The surface this binder covers centres on a short strand of the target, a bacterial FAD-binding FR-type domain-containing protein. Around that strand lie glycine-rich loops, the ends of two helices and an aromatic C-terminal tail. The structures and binding changes described here are all computed predictions, not experimental observations.

The target: MFYKVLNIRNLSTSTYILRLERKDLSFKPGQCFNLGVKGSGINREYSIYSGVDDPYLEFLIKDVIGGSVSPALRKVNPGEEIDLHGPYGSFIINPDKIKNTLYTFIATGTGIAPFHSFVRAYPNLDYRIINGIRTIKEQYDYDDYDLTRLTTCITREETSESFKGRVTDYIQQNHIDSTHVYFLCGNQGMIQKSYDLLRIKGVSGDHIFTEAFF

The starting design, a 92-residue minibinder: GLIVLDIKVPPGFFDEIADEIEELLKKIKKILEDDDDDDDDGKYKIKAKETKDEDGEYRLKIKVKTKYPGEALDEAEKELEEFIKLIKKKQQ

This is the structural model for those sequences.
Amino acid sequence: MFYKVLNIRNLSTSTYILRLERKDLSFKPGQCFNLGVKGSGINREYSIYSGVDDPYLEFLIKDVIGGSVSPALRKVNPGEEIDLHGPYGSFIINPDKIKNTLYTFIATGTGIAPFHSFVRAYPNLDYRIINGIRTIKEQYDYDDYDLTRLTTCITREETSESFKGRVTDYIQQNHIDSTHVYFLCGNQGMIQKSYDLLRIKGVSGDHIFTEAFF
Amino acid sequence: GLIVLDIKVPPGFFDEIADEIEELLKKIKKILEDDDDDDDDGKYKIKAKETKDEDGEYRLKIKVKTKYPGEALDEAEKELEEFIKLIKKKQQ
Repeated sequence: MFYKVLNIRNLSTSTYILRLERKDLSFKPGQCFNLGVKGSGINREYSIYSGVDDPYLEFLIKDVIGGSVSPALRKVNPGEEIDLHGPYGSFIINPDKIKNTLYTFIATGTGIAPFHSFVRAYPNLDYRIINGIRTIKEQYDYDDYDLTRLTTCITREETSESFKGRVTDYIQQNHIDSTHVYFLCGNQGMIQKSYDLLRIKGVSGDHIFTEAFF
Repeated sequence: GLIVLDIKVPPGFFDEIADEIEELLKKIKKILEDDDDDDDDGKYKIKAKETKDEDGEYRLKIKVKTKYPGEALDEAEKELEEFIKLIKKKQQ
């Protein structure tokens, strides 16, 4: 299926948001689509960044130097079409359980994307986010979150409003509520270490959901 | 993570390039295998097939799926892109 590019919003040299027309496309927050430049013959999976009621689709994409799909998508002009397939994936929240569930989302890099979609889609969500970034420039769309629910872990800067260190350092050094349902999305190293730490701190394995995402 | 190669090819071309497809799949399998890790069932899947679309056009599809994407999936993407260039050149 072909979808028009509405906008590309550059966040940094390495990261951008691709906005597409929505048409009648349906998805669940946390799902993915495969995107590719029309006619290129190759496409790749990206997590949905936008909410289910947004009149557009958005994807938070890391531009991989020397890559194929992500650099090519960045160069598509508004009004041109891309190839889109999906939705795929089961990294989703059951809406019927939101009232009675406390969530903690743990992210690095573009792994924040499904959680942005969750927060936009579910205004009554009782969530915490622990987001690992390198510098404050990576705190994308900060105002889209309830800031009292957001813990930012920064490795290459020190700020009065953030934790200095990795997400895994934060989990290790702080109290973790073992009754929450945990969603982990980001690099494999963060996911594996965070999973192990959560299990040590009493979180049941069936309360931990993971998706490695780059 | 999932990468899909999906290109139009002439009739019979899949058989003509069967050896090249097999070599590509072996390369990608090697890239995706983690020699330091355990036996994780479903760690990756790679498939190549010929299909026919709604217009009757023959297509080569190669799907590469991994549970643990990262630099290995980026490497696999590069191999797939180089393969597309090879295939387009052979069709000329």

The binder's first strand pairs with the target's backbone at Gly41, Asn43 and Glu45, while its second helix lies across the target's Arg44, Ser68 and Val69. Each candidate is built from the working design, the best so far, and compared with it. Edits always refer to binder positions.

The first candidate, K43R, changes a loop lysine with no steady target contact. The swap is computed to be neutral and is not kept. Arginine preserves the charge and likewise stays clear of the target.

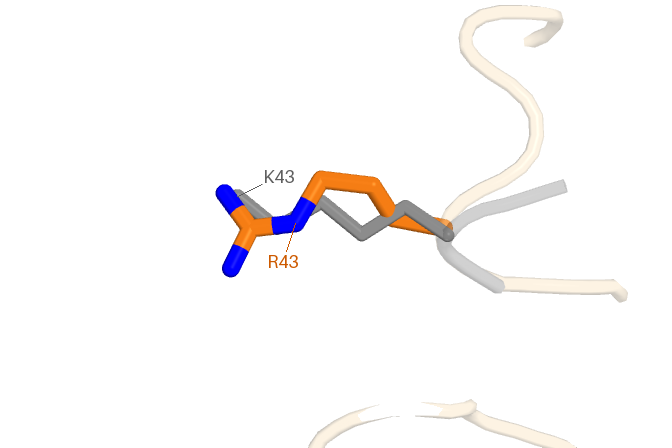
K43R, with no target residue near enough to draw; close-ups show old side chains in gray, new ones in orange and target residues in blue. Throughout, dashed lines are the polar contacts of just the one model drawn; the description keeps to bonds found in a majority of the models.

In L2M+I3T+L73I+D74S, the outgoing Leu2 hydrogen-bonds through its backbone to the target's Asn34 and Glu45, and Ile3 rests on the target's Ile42 and Arg44. Leu73 also touches that arginine, and Asp74 forms a salt bridge with it. The set is computed to be strongly unfavorable, with no reliable bound arrangement. Changing three of the arginine's partners at once may be the cause.

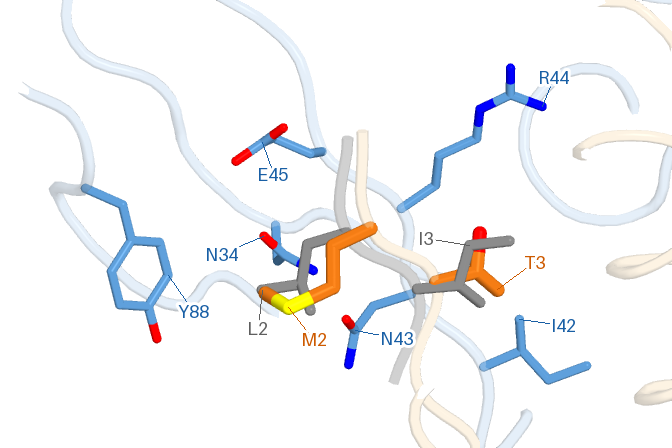
L2M and I3T beside the target's Asn34, Ile42, Arg44 and Glu45.

K45E+K65R+T66V+L73F alters three strand residues without lasting target contacts, along with Leu73, which leans on the target's Arg44. This combination is computed to be favorable and becomes the working design. Phe73 lies against the same arginine, while the other three still make no steady contact, and Leu2 loses one hydrogen bond to the target's Glu45. An aromatic ring can suit arginine's flat, charged end, but the gain cannot be assigned to any one edit.

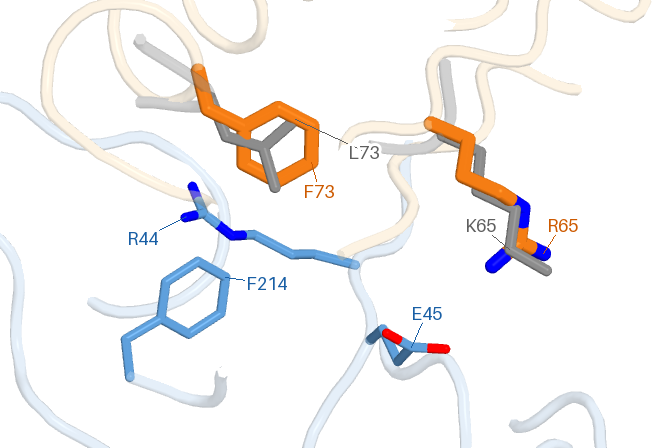
L73F and K65R with the target's Arg44, Glu45 and Phe214.

Next is V4A+P69Q+D74E+L80E. Val4 pairs with the backbone of the target's Asn43, Pro69 sits on its Ala212 and Phe214, Asp74 bridges to its Arg44, and Leu80 grazes its Ile42. The result is computed to be highly unfavorable, and no dependable pose emerges. Alanine favors strands less than valine does, and Glu80 brings charge to a nonpolar spot, so either could contribute.

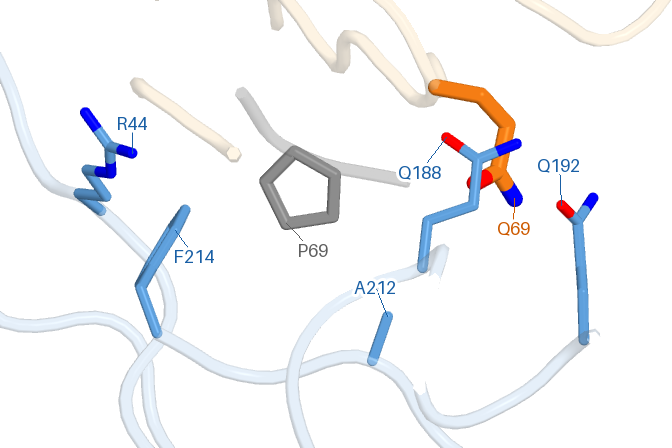
P69Q overlaid on the working design's pose, near the target's Arg44, Ala212 and Phe214.

L5Q replaces a first-strand leucine that only brushes the target's Gly41. On its own, it is computed to be strongly unfavorable, leaving the binder's placement uncertain. So light a contact hardly explains this. The leucine may instead support the binder's fold and hold the pairing strand in position.

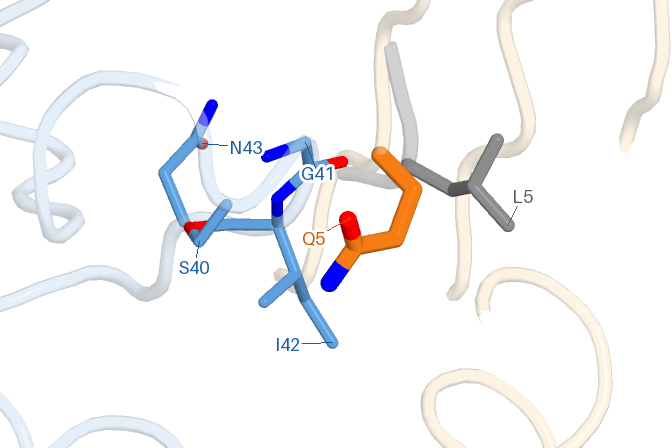
L5Q overlaid on the working design's pose, beside the target's Ser40 to Asn43.

E81A shortens a helix glutamate that touches and hydrogen-bonds to the target's Ser68. The edit is computed to be favorable and joins the working design. Ala81 only skims the target's Ile42 and Ser68, but Leu2 regains its bond to the target's Glu45, and Asp74 now contacts the target's Val64. Perhaps a small, helix-friendly residue lets the binder settle better, outweighing the lost hydrogen bond.

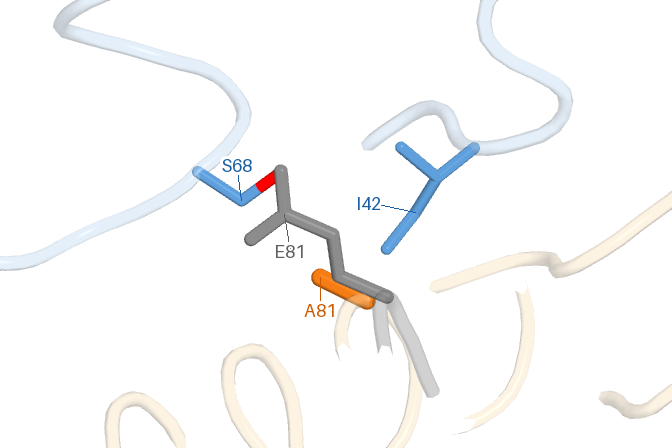
E81A next to the target's Ile42 and Ser68.

K67F+E77D+L80R+I84F includes Glu77, which forms a salt bridge with the target's Arg44 and hydrogen-bonds to the backbone of its Ser68 and Val69. Lys67 and Leu80 lightly touch the target's Ala212 and Ile42, respectively, and Ile84 rests on its Gly41 and Ile42. Together the edits are computed to be very unfavorable, with no trustworthy pose. Aspartate may be too short to reach all of Glu77's partners, though the bulky replacements are also suspects.

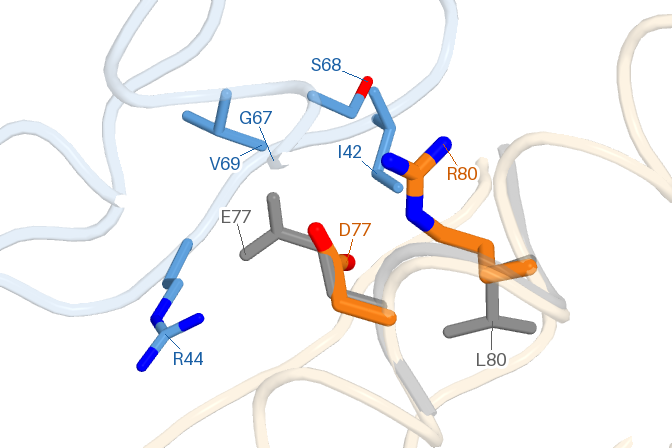
E77D and L80R overlaid on the working design's pose, near the target's Ile42, Arg44, Ser68 and Val69.

K43R returns on the updated working design, where Lys43 still has no steady partner on the target. Again it is computed to make essentially no difference and is left out. The arginine finds no partner either.

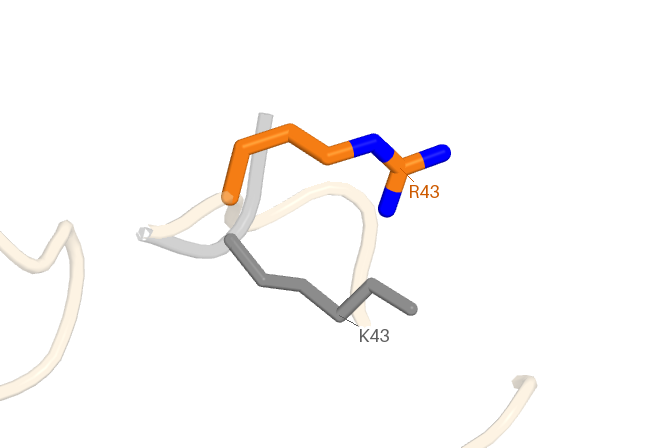
K43R, with no target residue close enough to be drawn.

L5Y+E77S+A81V+K88L replaces Glu77, with its salt bridge and hydrogen bonds, and Lys88, which bonds to the backbone of the target's Gly39. Leu5 and Ala81 make only glancing contacts. This candidate is computed to be strongly unfavorable and cannot be placed with confidence. Serine lacks glutamate's charge and reach, but changes at the sensitive positions 5 and 81 cloud the explanation.

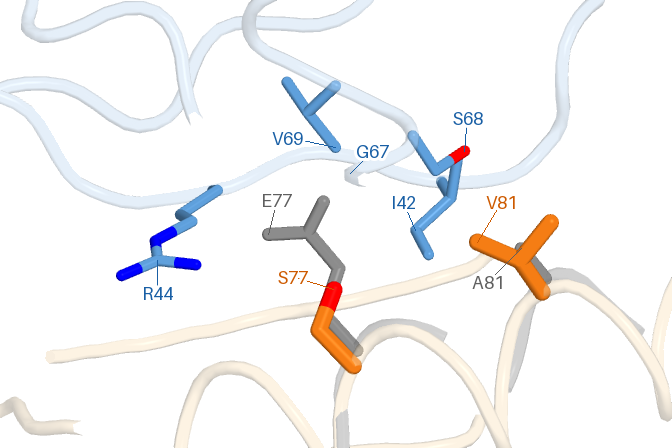
E77S and A81V overlaid on the working design's pose, by the target's Ile42, Arg44, Ser68 and Val69.

L2R changes the leucine that lies against the target's Asn34 and Glu45 and bonds to both through its backbone. The effect is computed to be neutral, so leucine stays. Arg2 preserves the strand pairing and adds a hydrogen bond to the target's Tyr88. The backbone may matter more here than the side chain.

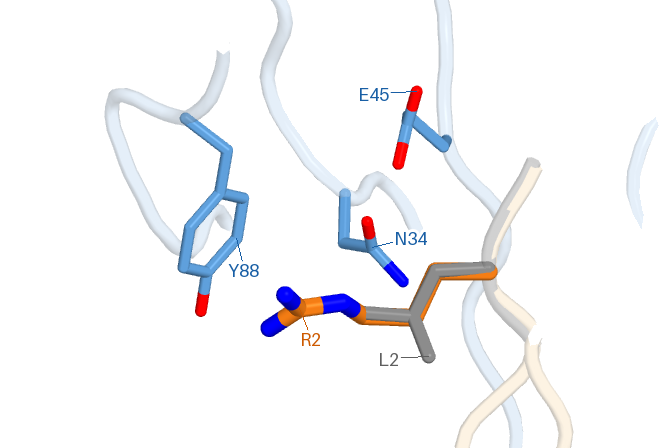
L2R with the target's Asn34, Glu45 and Tyr88.

K88Q swaps out the lysine that hydrogen-bonds to the backbone of the target's Gly39. It is computed to leave binding about the same and is not adopted. Gln88 holds no steady contact, suggesting that this peripheral bond contributes little.

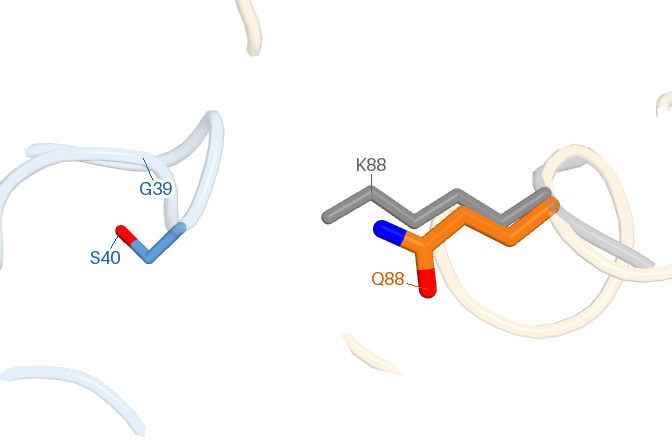
K88Q near the target's Gly39 and Ser40.

With I3Q, the residue replaced is the isoleucine nestled against the target's Ile42 and Arg44. This single edit is computed to be highly unfavorable, and no convincing complex forms. Branched, nonpolar isoleucine probably both stabilizes the strand and covers the target's greasy side-chain carbons, jobs that glutamine does less well.

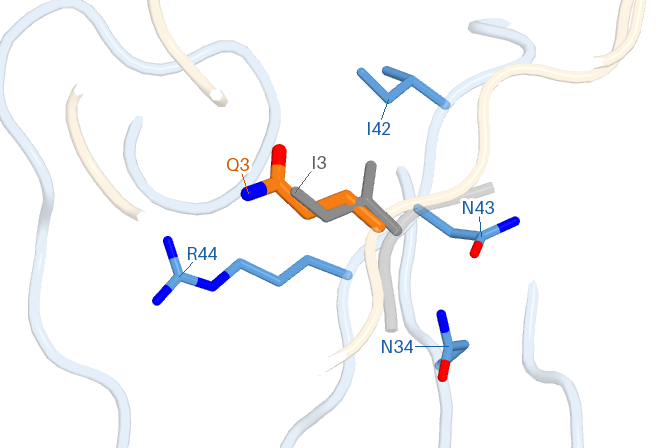
I3Q facing the target's Asn34, Ile42, Asn43 and Arg44.

P69E replaces the loop proline resting on the target's tail, Ala212 to Phe214. It is computed to be roughly neutral, and proline is retained. Glu69 forms a salt bridge with the target's Arg44 but also approaches the like-charged Glu45 next door. The binder's Tyr68 gains a hydrogen bond to the target's Thr210, while Glu77 and Ile84 each lose some packing. Gains and losses appear to cancel.

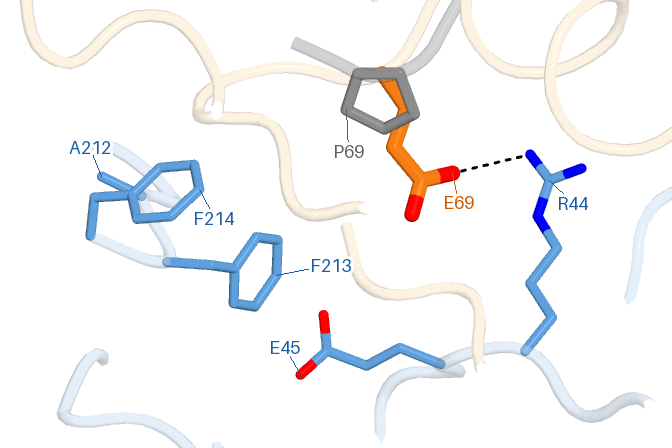
P69E among the target's Arg44, Glu45 and Ala212 to Phe214.

L2M+G70A+F73L+A81P changes Leu2 in the paired strand, the noncontacting Gly70, Phe73 on the target's Arg44, and Ala81 at the fringe of the target's Ser68. The outcome is computed to be strongly unfavorable. The binder shifts, and Met2 keeps its pairing with the target's Glu45 but loses the neighbouring contact with Asn34. Ala70, Leu73 and Pro81 touch the target's Phe214, Arg44 and Ser68, respectively. Proline may distort the helix, although giving up Phe73 could also matter.

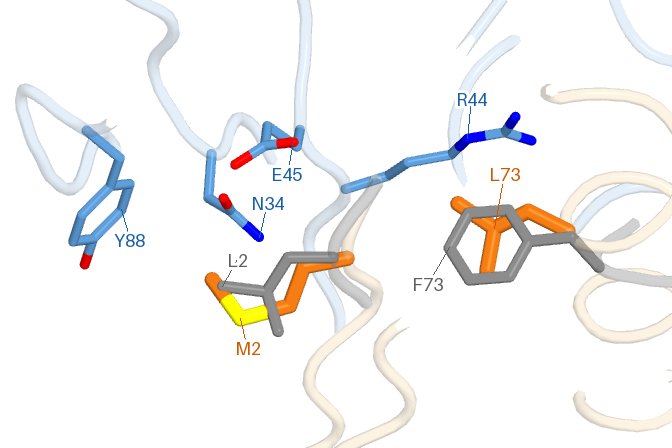
L2M and F73L with the target's Asn34, Arg44, Glu45 and Tyr88.

I3M+D36W+F73L+E77L replaces three partners of the target's Arg44, namely Ile3, Phe73 and Glu77, plus a loop aspartate without steady contact. These edits are computed to be very unfavorable, yielding no credible pose. Leucine at 77 can make neither the salt bridge nor the side-chain hydrogen bonds, one plausible cause among several.

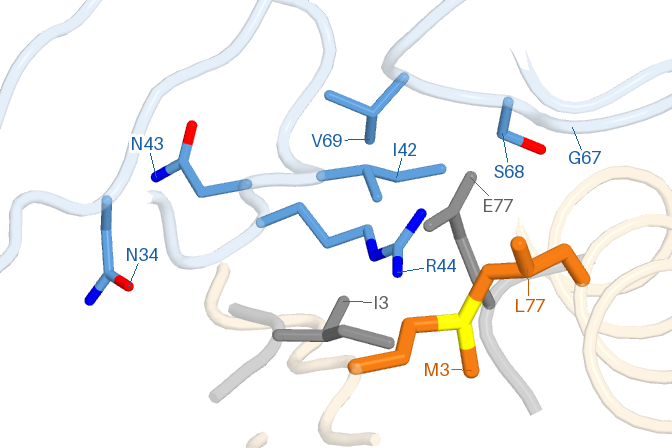
E77L and I3M near the target's Ile42, Arg44, Ser68 and Val69.

L2H+V4Q+D39N+E77Q alters the strand-pairing Leu2 and Val4, the Asp39 that hydrogen-bonds to the target's Gln192, and Glu77 beside the target's Arg44. The group is computed to be strongly unfavorable, and its bound position is unresolved. Gln77 has glutamate's length without its charge, which may count, but the paired strand changes too.

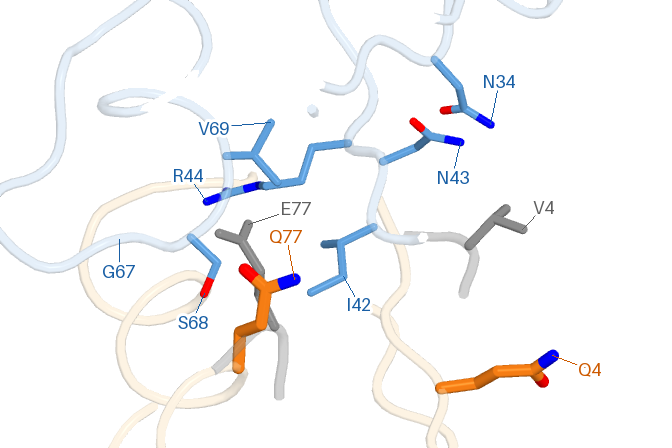
E77Q and V4Q near the target's Asn43, Arg44, Ser68 and Val69.

I84V trims the helix isoleucine lying on the target's Gly41 and Ile42. The change is computed to be neutral and is not carried forward. Val84 only grazes the target's Ser40 and Gly41, so close packing here seems dispensable.

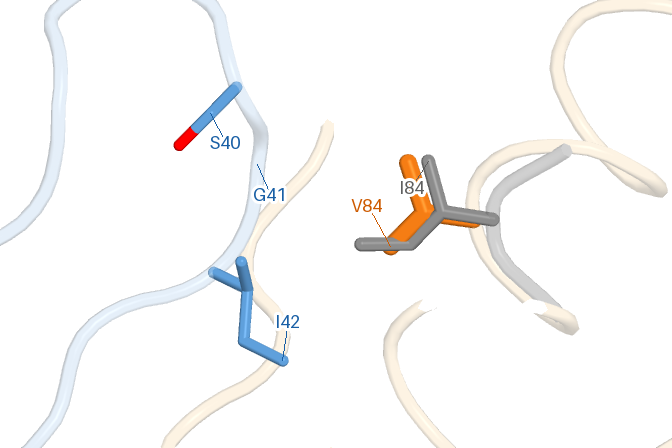
I84V beside the target's Ser40, Gly41 and Ile42.

The best design overall carries K45E+K65R+T66V+L73F+E81A. It is predicted to bind far better than the start, with a confidently modelled interface.

Its sequence: GLIVLDIKVPPGFFDEIADEIEELLKKIKKILEDDDDDDDDGKYEIKAKETKDEDGEYRLKIKVRVKYPGEAFDEAEKELAEFIKLIKKKQQ

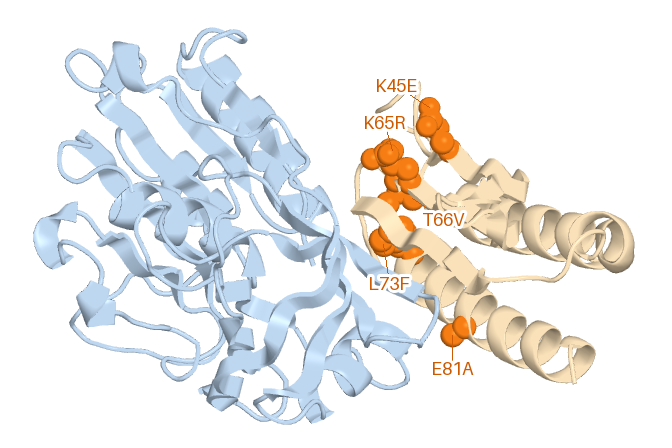
The final complex, with the target pale blue, the binder pale orange and side chains that differ from the start shown as orange spheres.

Against this target, the predictions favor a binder strand that pairs through positions 2, 4 and 6 with the target's Glu45, Asn43 and Gly41. That strand wants nonpolar Ile3 and Leu5, since glutamine at either position is computed to be very costly. Position 2 accepts leucine or arginine.

On the helix, the favored design surrounds the target's Arg44 with aromatic Phe73 and acidic Asp74 and Glu77, the last also reaching the backbone of the target's Ser68 and Val69. Every candidate that changed these acids fared much worse in the predictions, though always alongside other edits, and Phe73 was never tested alone. Near the target's Ser68, small Ala81 is preferred to glutamate.

Binder positions 43, 69, 84 and 88 tolerate the single swaps tried, and an extra hydrogen bond or salt bridge is no guarantee of a gain. The predictions most clearly discourage polar replacements at 3 and 5, and more tentatively a proline within the helix or stripping the target's Arg44 of its partners.